# Substitutions across a nanobody interface with an ArnR1-like winged helix-turn-helix domain

The target is an ArnR1-like winged helix-turn-helix domain-containing protein, and the binder is a nanobody. Residues are numbered sequentially along each chain.

Target sequence: MLQLKEKLHLILKCISTDSMAKLKDMDRTLPLIEHLLFHGFIKELQDEYQEKKYEITDKGIKMLKNIEK

Starting nanobody sequence: QVQLVESGGGSVQAGGSLRLSCAASGNILKYFAMGWFRQGPGKEREGVASILPRADIPYYTDSVKGRFTISQDNAKNTIYLQMNSLKPEDTAMYFCAGTTEFSFDILDPNNFKYWGRGTQVTVSS

Co-folded model of the target and the binder:
Amino acid sequence: MLQLKEKLHLILKCISTDSMAKLKDMDRTLPLIEHLLFHGFIKELQDEYQEKKYEITDKGIKMLKNIEK
Amino acid sequence: QVQLVESGGGSVQAGGSLRLSCAASGNILKYFAMGWFRQGPGKEREGVASILPRADIPYYTDSVKGRFTISQDNAKNTIYLQMNSLKPEDTAMYFCAGTTEFSFDILDPNNFKYWGRGTQVTVSS
């Protein structure tokens, strides 16, 4: 279970590049997304069709940069 | 000020079981991670098991996988460590810890800011 960093990196990268289709196994991914939402690394947006979207925050960008160092 | 209070330590024979509790003074969902750490005689403090409370995802050090289970009860603001098949090498002071800040190594004690006072676990052969 050395995989927390890799999972967080993938999620943040997919959100920051609007490539959510690359996230597999969403049942296991959604809890981490909710964790990131709660702690302010990403935020939830709604478009005019009320579909949920995510956007990375400044806090999330700092986290992503730390992961990629 | 955050307070973490451990309980449930004690002495058991090898092969026995113990359940540790850590009661937090506030909502545990505010923590990025919480965990159990231990320090044996003459050893450095090491990570045992950690959990991401909002995600309810546990992580374990290799030496306890299959024997220990971390869990949480959010209504009671408490995390637990169920320790089964205890061995003499599990003898240590066990600490509850939490961090409100990001960390991707949640089994490293240096990444945790808030600490309980510890509860002793002694496993005799």

The complexes described here are predicted structures, and each effect is a computed judgement of the binding interface; nothing has been measured.

## CDR1 against the target's H35, H39 and F41

The first step is F32->Y in CDR1. In the starting design, F32 lies against the target's H35 and H39, on a helix, and F41, in a loop; its backbone also hydrogen-bonds to H35. When F32->Y is applied, contact with the target is predicted to persist essentially unchanged in strength, and the starting design remains the current lead. Y32 keeps all three packing contacts, although the backbone hydrogen bond is no longer seen and the binder's A55 loses its contact with H35. Tyrosine retains the aromatic ring, which may be why the losses cost so little.

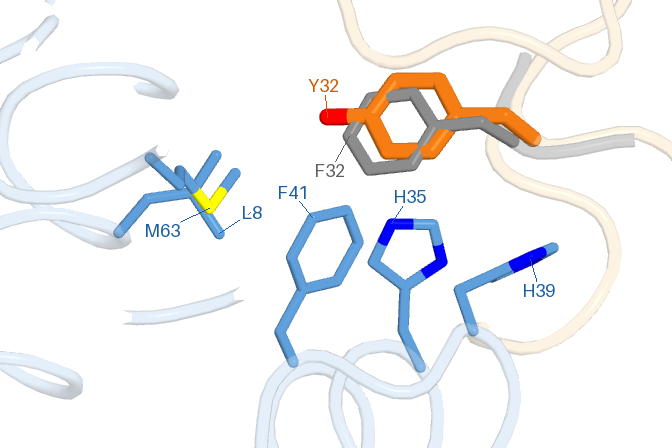
Close-up of F32->Y, with the old side chain in gray, the new one in orange and the target's residues, including H35, H39 and F41, in blue. Dashes in these pictures mark polar contacts in a single prediction; only those that persist from model to model count as bonds in the text.

The next step is Y31->Q, at the adjacent CDR1 position. Y31 meets the target through its backbone, which hydrogen-bonds to H39; no side-chain packing is recorded for it. Predicted binding to the target under Y31->Q is improved, so Q31 is carried forward in the new current lead. The backbone hydrogen bond to H39 is still present with glutamine in place. The listed contacts therefore do not explain the gain.

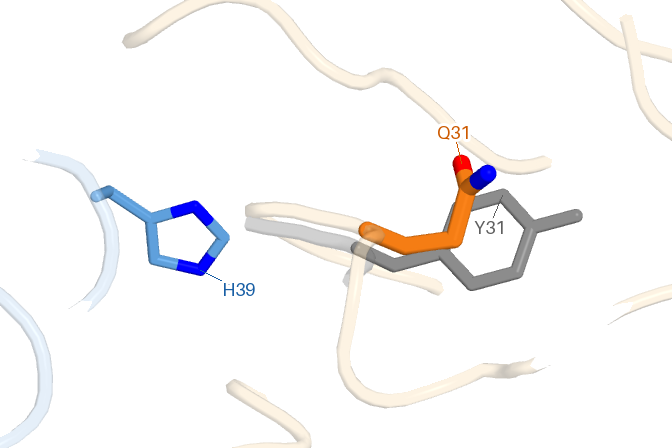
Close-up of Y31->Q beside the target's H39.

## CDR2 position 59 against the target's M1 and L4

Attention moves to CDR2 with Y59->M. Y59 packs on two apolar residues near the start of the target chain: M1, in a loop, and L4, on a helix. In terms of predicted binding, Y59->M is a step backward from the current lead, and tyrosine stays. M59 has no reliably placed position in the model, so neither old contact can be counted on. Methionine is apolar too, but it is flexible and lacks an aromatic ring, which may make it a poorer partner here.

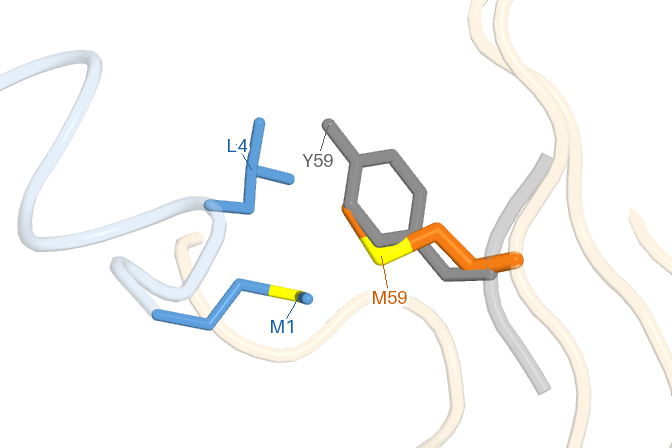
Close-up of Y59->M with the target's M1 and L4.

The same position changes again in K30->P + Y59->F, which also alters CDR1. K30 makes only marginal contact with the target's F38 and H39, while Y59 rests on M1 and L4 as before. Predicted binding by the K30->P + Y59->F variant trails that of the current lead, and neither substitution is kept. Neither P30 nor F59 settles into a dependable pose. Phenylalanine keeps the ring and loses only the hydroxyl, but because the lysine changes at the same time, the loss cannot be assigned to either position.

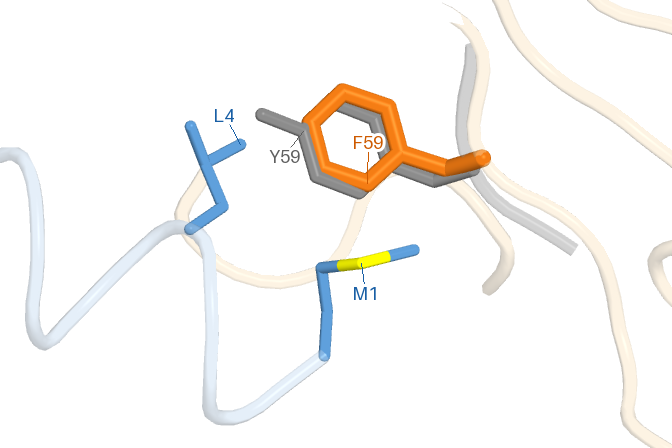
Close-up of Y59->F, from the paired step, with the target's M1 and L4.

Y59->R then tests a charged side chain at this position alone, replacing the tyrosine that covers M1 and L4. When Y59->R is applied, contact with the target is predicted to weaken severely, and the current lead is unchanged. R59 cannot be placed with confidence, and the packing is lost with it. A likely reason is that a positive charge gains little from apolar partners such as M1 and L4.

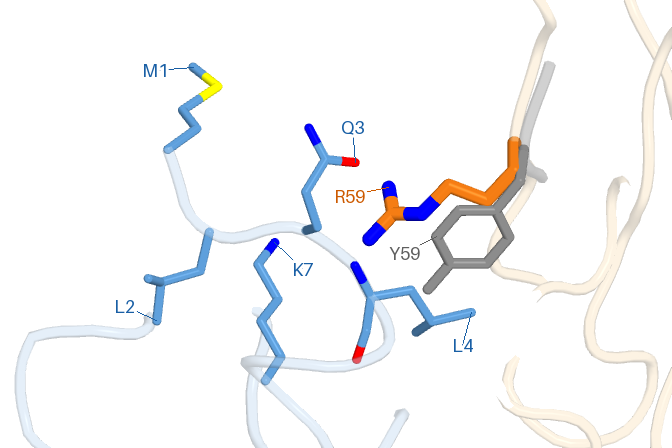
Close-up of Y59->R with nearby target residues, including M1, L4 and K7.

## CDR2 and CDR3 across the target's helices

The following step, R54->S + D105->I, spans CDR2 and CDR3. R54 packs on the target's H35 and F38, both helical, and D105 packs on M1. Predicted binding to the target under R54->S + D105->I is impaired, and both original residues remain. Neither S54 nor I105 has a well-defined position in the model. Serine may be too small to cover H35 and F38 as arginine does, but the change at D105 prevents a clean reading.

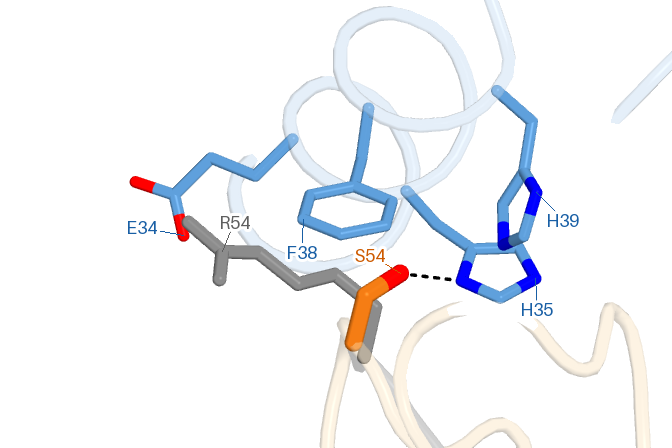
Close-up of R54->S, from the paired step, with target residues including H35 and F38.

L52->H + F102->Y also pairs a CDR2 change with one in CDR3. L52 packs on the target's H35. F102, in the current lead, sits among L8, F41, M63 and I67, a largely helical and wholly apolar group. In terms of predicted binding, L52->H + F102->Y is a large step backward from the current lead, and it is not adopted. Both new side chains lack a trustworthy pose. Each substitution adds polarity, which may suit an apolar surface poorly, though the pair does not show which change matters more.

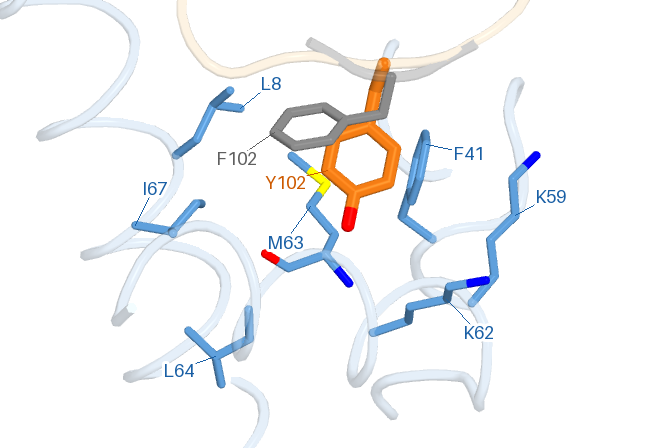
Close-up of F102->Y, from the paired step, with the variant laid onto the earlier design's pose and target residues including L8, F41, M63 and I67.

F102 changes again in I57->S + F102->L. In the current lead, I57 of CDR2 packs on the target's L32, while F102 still contacts L8, F41, M63 and I67. Predicted binding by the I57->S + F102->L variant falls behind that of the current lead, and both original side chains are retained. S57 makes only a faint contact with L32, and L102 keeps F41 and M63 but loses L8 and I67. Both replacements are smaller, so reduced apolar coverage is a plausible cause; their separate shares are unknown.

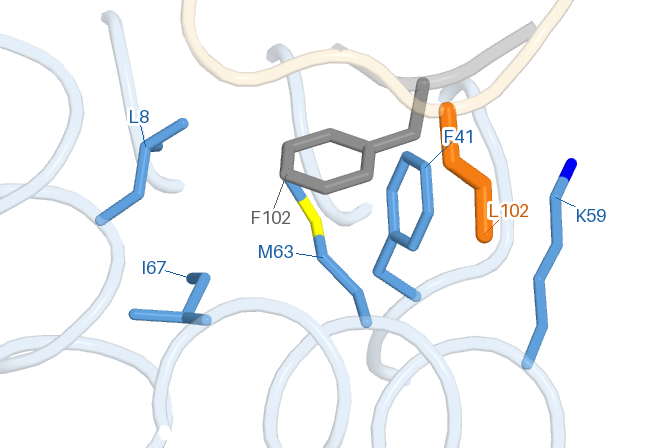
Close-up of F102->L, from the paired step, with target residues including L8, F41, M63 and I67.

## CDR1 and CDR3 around the target's K5 and I67

Q31->R + F104->L changes one residue in CDR1 and one in CDR3. Q31 supplies the backbone hydrogen bond to the target's H39, and F104 packs on K5 and I67, both on helices. When Q31->R + F104->L is applied, contact with the target is predicted to weaken, so glutamine and phenylalanine stay. Neither R31 nor L104 is confidently positioned, and the contacts of both originals disappear. Leucine is smaller than phenylalanine and has no ring, which may reduce coverage of K5 and I67, but the arginine could equally contribute.

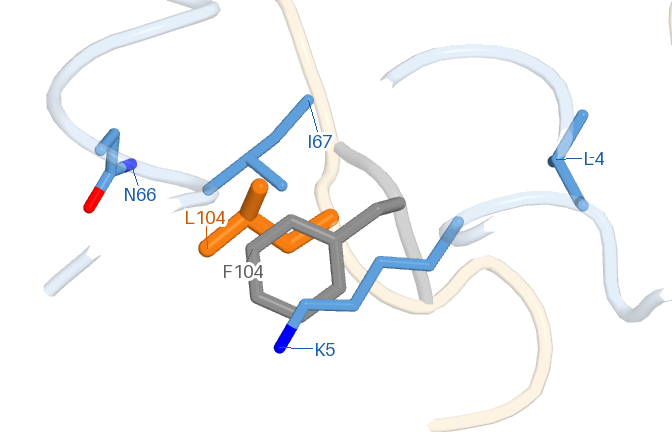
Close-up of F104->L, from the paired step, with target residues including K5 and I67.

S103->G turns to the CDR3 residue just before F104. S103 is at most a peripheral neighbor of the target's L4. Predicted binding to the target under S103->G is preserved, with no meaningful change in either direction, and serine remains in the current lead. G103 has no stable contact with the target. So little touches the target here to begin with that the small effect is unsurprising.

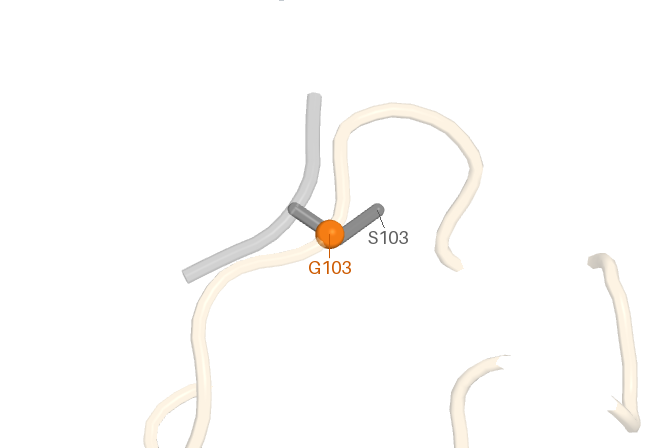
Close-up of S103->G, where no target residue is close enough to be drawn.

S103->A follows at the same position, again replacing a serine with only a marginal contact to L4. In terms of predicted binding, S103->A is neither a clear gain nor a clear loss relative to the current lead, which stands. A103 likewise forms no lasting contact. Removing the hydroxyl appears to matter little, as does removing the whole side chain in the glycine variant.

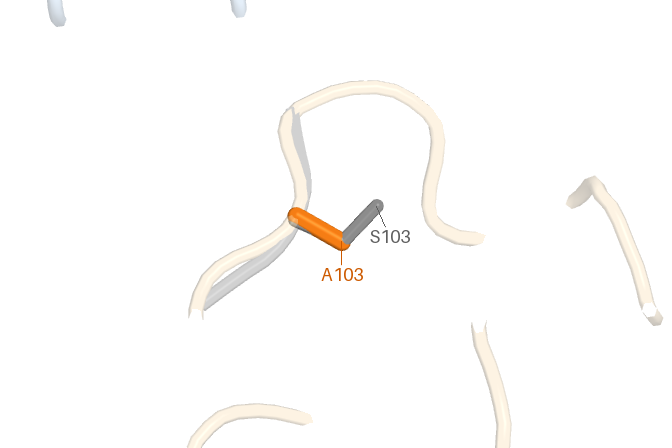
Close-up of S103->A, where no target residue is close enough to be drawn.

## CDR1 position 32 and the target's L8

F32->W + P58->A returns to CDR1 and adds a CDR2 change. F32 packs on the target's H35, H39 and F41 and hydrogen-bonds to H35 through its backbone; P58 has no steady target contact. Predicted binding by the F32->W + P58->A variant surpasses that of the current lead, and both substitutions are carried forward. W32 keeps every contact of F32 and adds L8. Elsewhere, L52 gains L4 and F104 gains L8, while F102 gives up L8. Tryptophan's larger aromatic surface offers a likely reason, but A58, which also lacks a steady contact, was not tested separately.

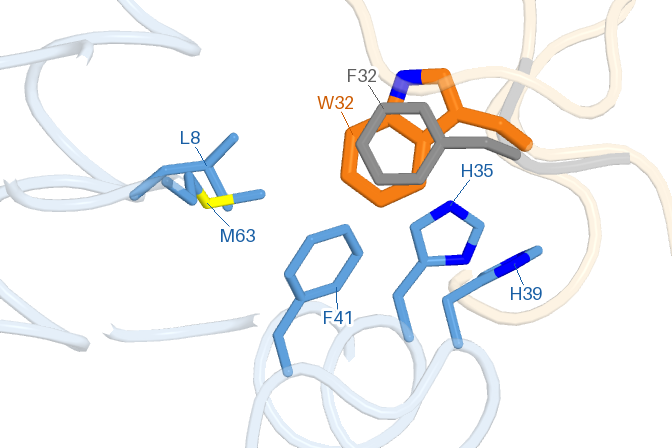
Close-up of F32->W, from the paired step, with target residues including L8, H35, H39 and F41.

W32->Q + F104->E replaces two aromatic residues of this new lead. W32 packs on L8, H35, H39 and F41, with its backbone hydrogen bond to H35, and F104 packs on K5, L8 and I67. When W32->Q + F104->E is applied, contact with the target is predicted to weaken greatly, and neither change is kept. Q32 retains only H39 and F41, E104 retains K5 and I67, and A55 loses H35. Both substitutions remove an aromatic ring, a probable source of the loss, and any charge attraction between E104 and K5 does not make up for it.

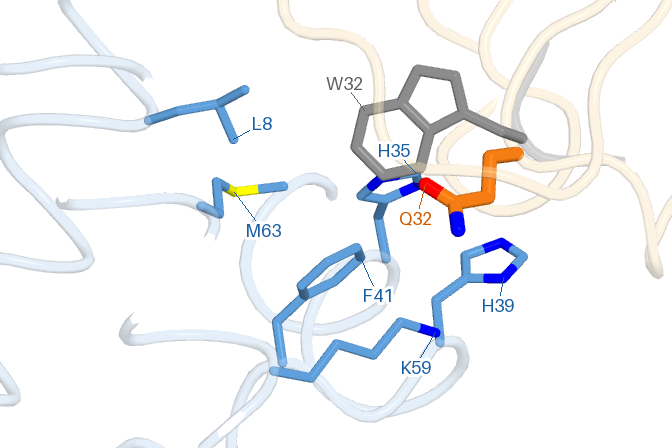
Close-up of W32->Q, from the paired step, with target residues including L8, H35, H39 and F41.

W32->H isolates position 32, where tryptophan covers L8, H35, H39 and F41 and its backbone bonds to H35. Predicted binding to the target under W32->H is badly impaired, and tryptophan stays. H32 still packs on and hydrogen-bonds to H35, but its other packing is gone. Q31 loses its hydrogen bond to H39, although F102 regains L8. Histidine's ring is smaller and more polar, so it probably cannot replace tryptophan's broad apolar coverage.

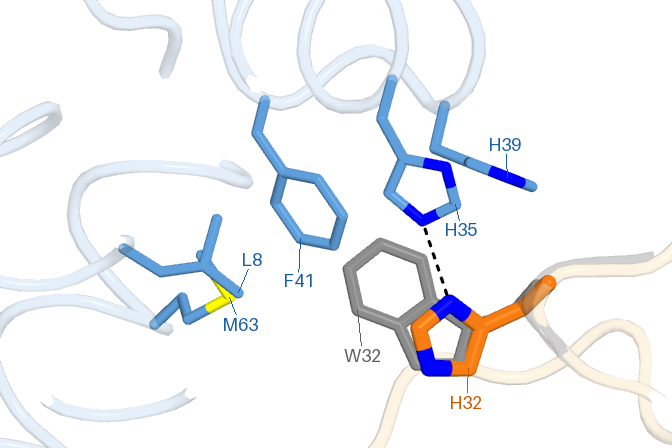
Close-up of W32->H with target residues including L8, H35, H39 and F41.

## CDR2 position 54 against the target's H35 and F38

R54->V returns to the arginine that packs on the target's H35 and F38. In terms of predicted binding, R54->V is an improvement over the current lead, and V54 is carried forward. V54 keeps both contacts and adds E34, while W32 gains M63. An uncharged, apolar side chain may simply be a better match for F38.

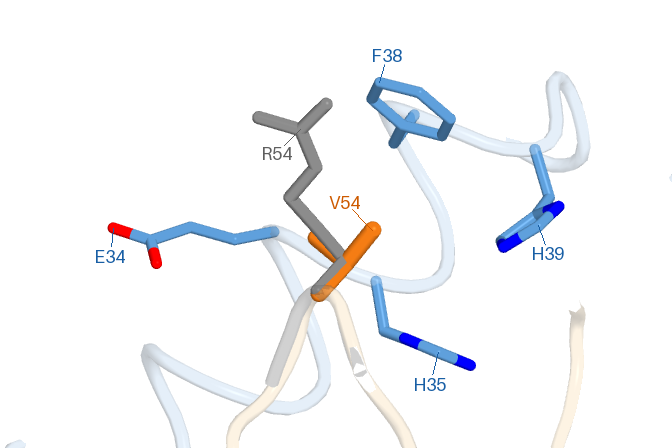
Close-up of R54->V with target residues including E34, H35 and F38.

## CDR1 position 32 and the target's M63

W32->A removes nearly all of the side chain at position 32. In the current lead, W32 packs on L8, H35, H39, F41 and M63, and its backbone hydrogen-bonds to H35. Predicted binding by the W32->A variant trails that of the current lead by a wide margin, and tryptophan remains. A32 has no dependable pose, and all of these contacts are lost. Alanine is too small to offer comparable apolar coverage.

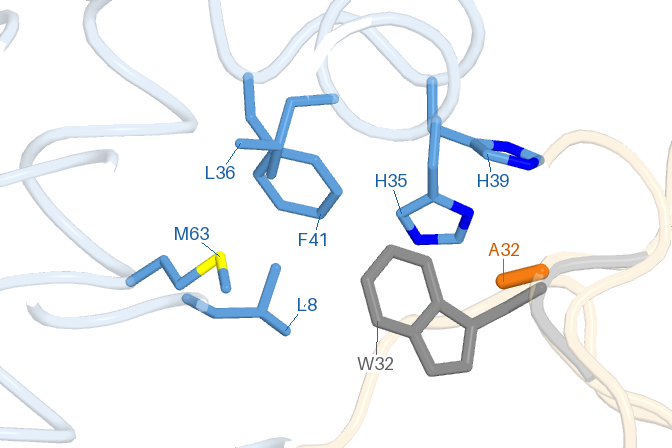
Close-up of W32->A with target residues including L8, H35, H39, F41 and M63.

## The final interface

The overall best design carries Y31->Q, F32->W, P58->A and R54->V. It is predicted to bind far better than the starting design, and its modelled interface is confident.

Final nanobody sequence: QVQLVESGGGSVQAGGSLRLSCAASGNILKQWAMGWFRQGPGKEREGVASILPVADIAYYTDSVKGRFTISQDNAKNTIYLQMNSLKPEDTAMYFCAGTTEFSFDILDPNNFKYWGRGTQVTVSS

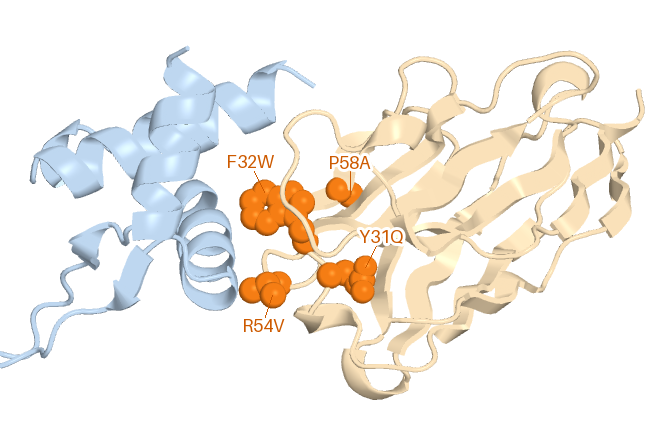
The whole final complex, with the target in pale blue, the binder in pale orange and the side chains that differ from the start as orange spheres.

## What this target wants from a binder

The predictions favor a broad aromatic side chain at binder position 32, facing the target's L8, H35, H39, F41 and M63. Tryptophan leads there, although its gain arrived together with P58->A; phenylalanine and tyrosine are about equal, while histidine and alanine each cost a great deal on their own. At position 54, a compact apolar residue such as valine is favored over arginine against H35 and F38. Serine fares poorly there, but only in a paired test.

Position 59 favors tyrosine over M1 and L4: methionine is worse and arginine far worse. Position 31 favors glutamine over tyrosine, for reasons the contacts leave open. Phenylalanine at 102 and 104, leucine at 52 and isoleucine at 57 supply further apolar cover and are best kept, though every replacement tried at these four was paired with another change. Position 103 tolerates glycine or alanine. Overall, the predictions advise against shrinking the side chain at position 32 or placing a positive charge at position 59.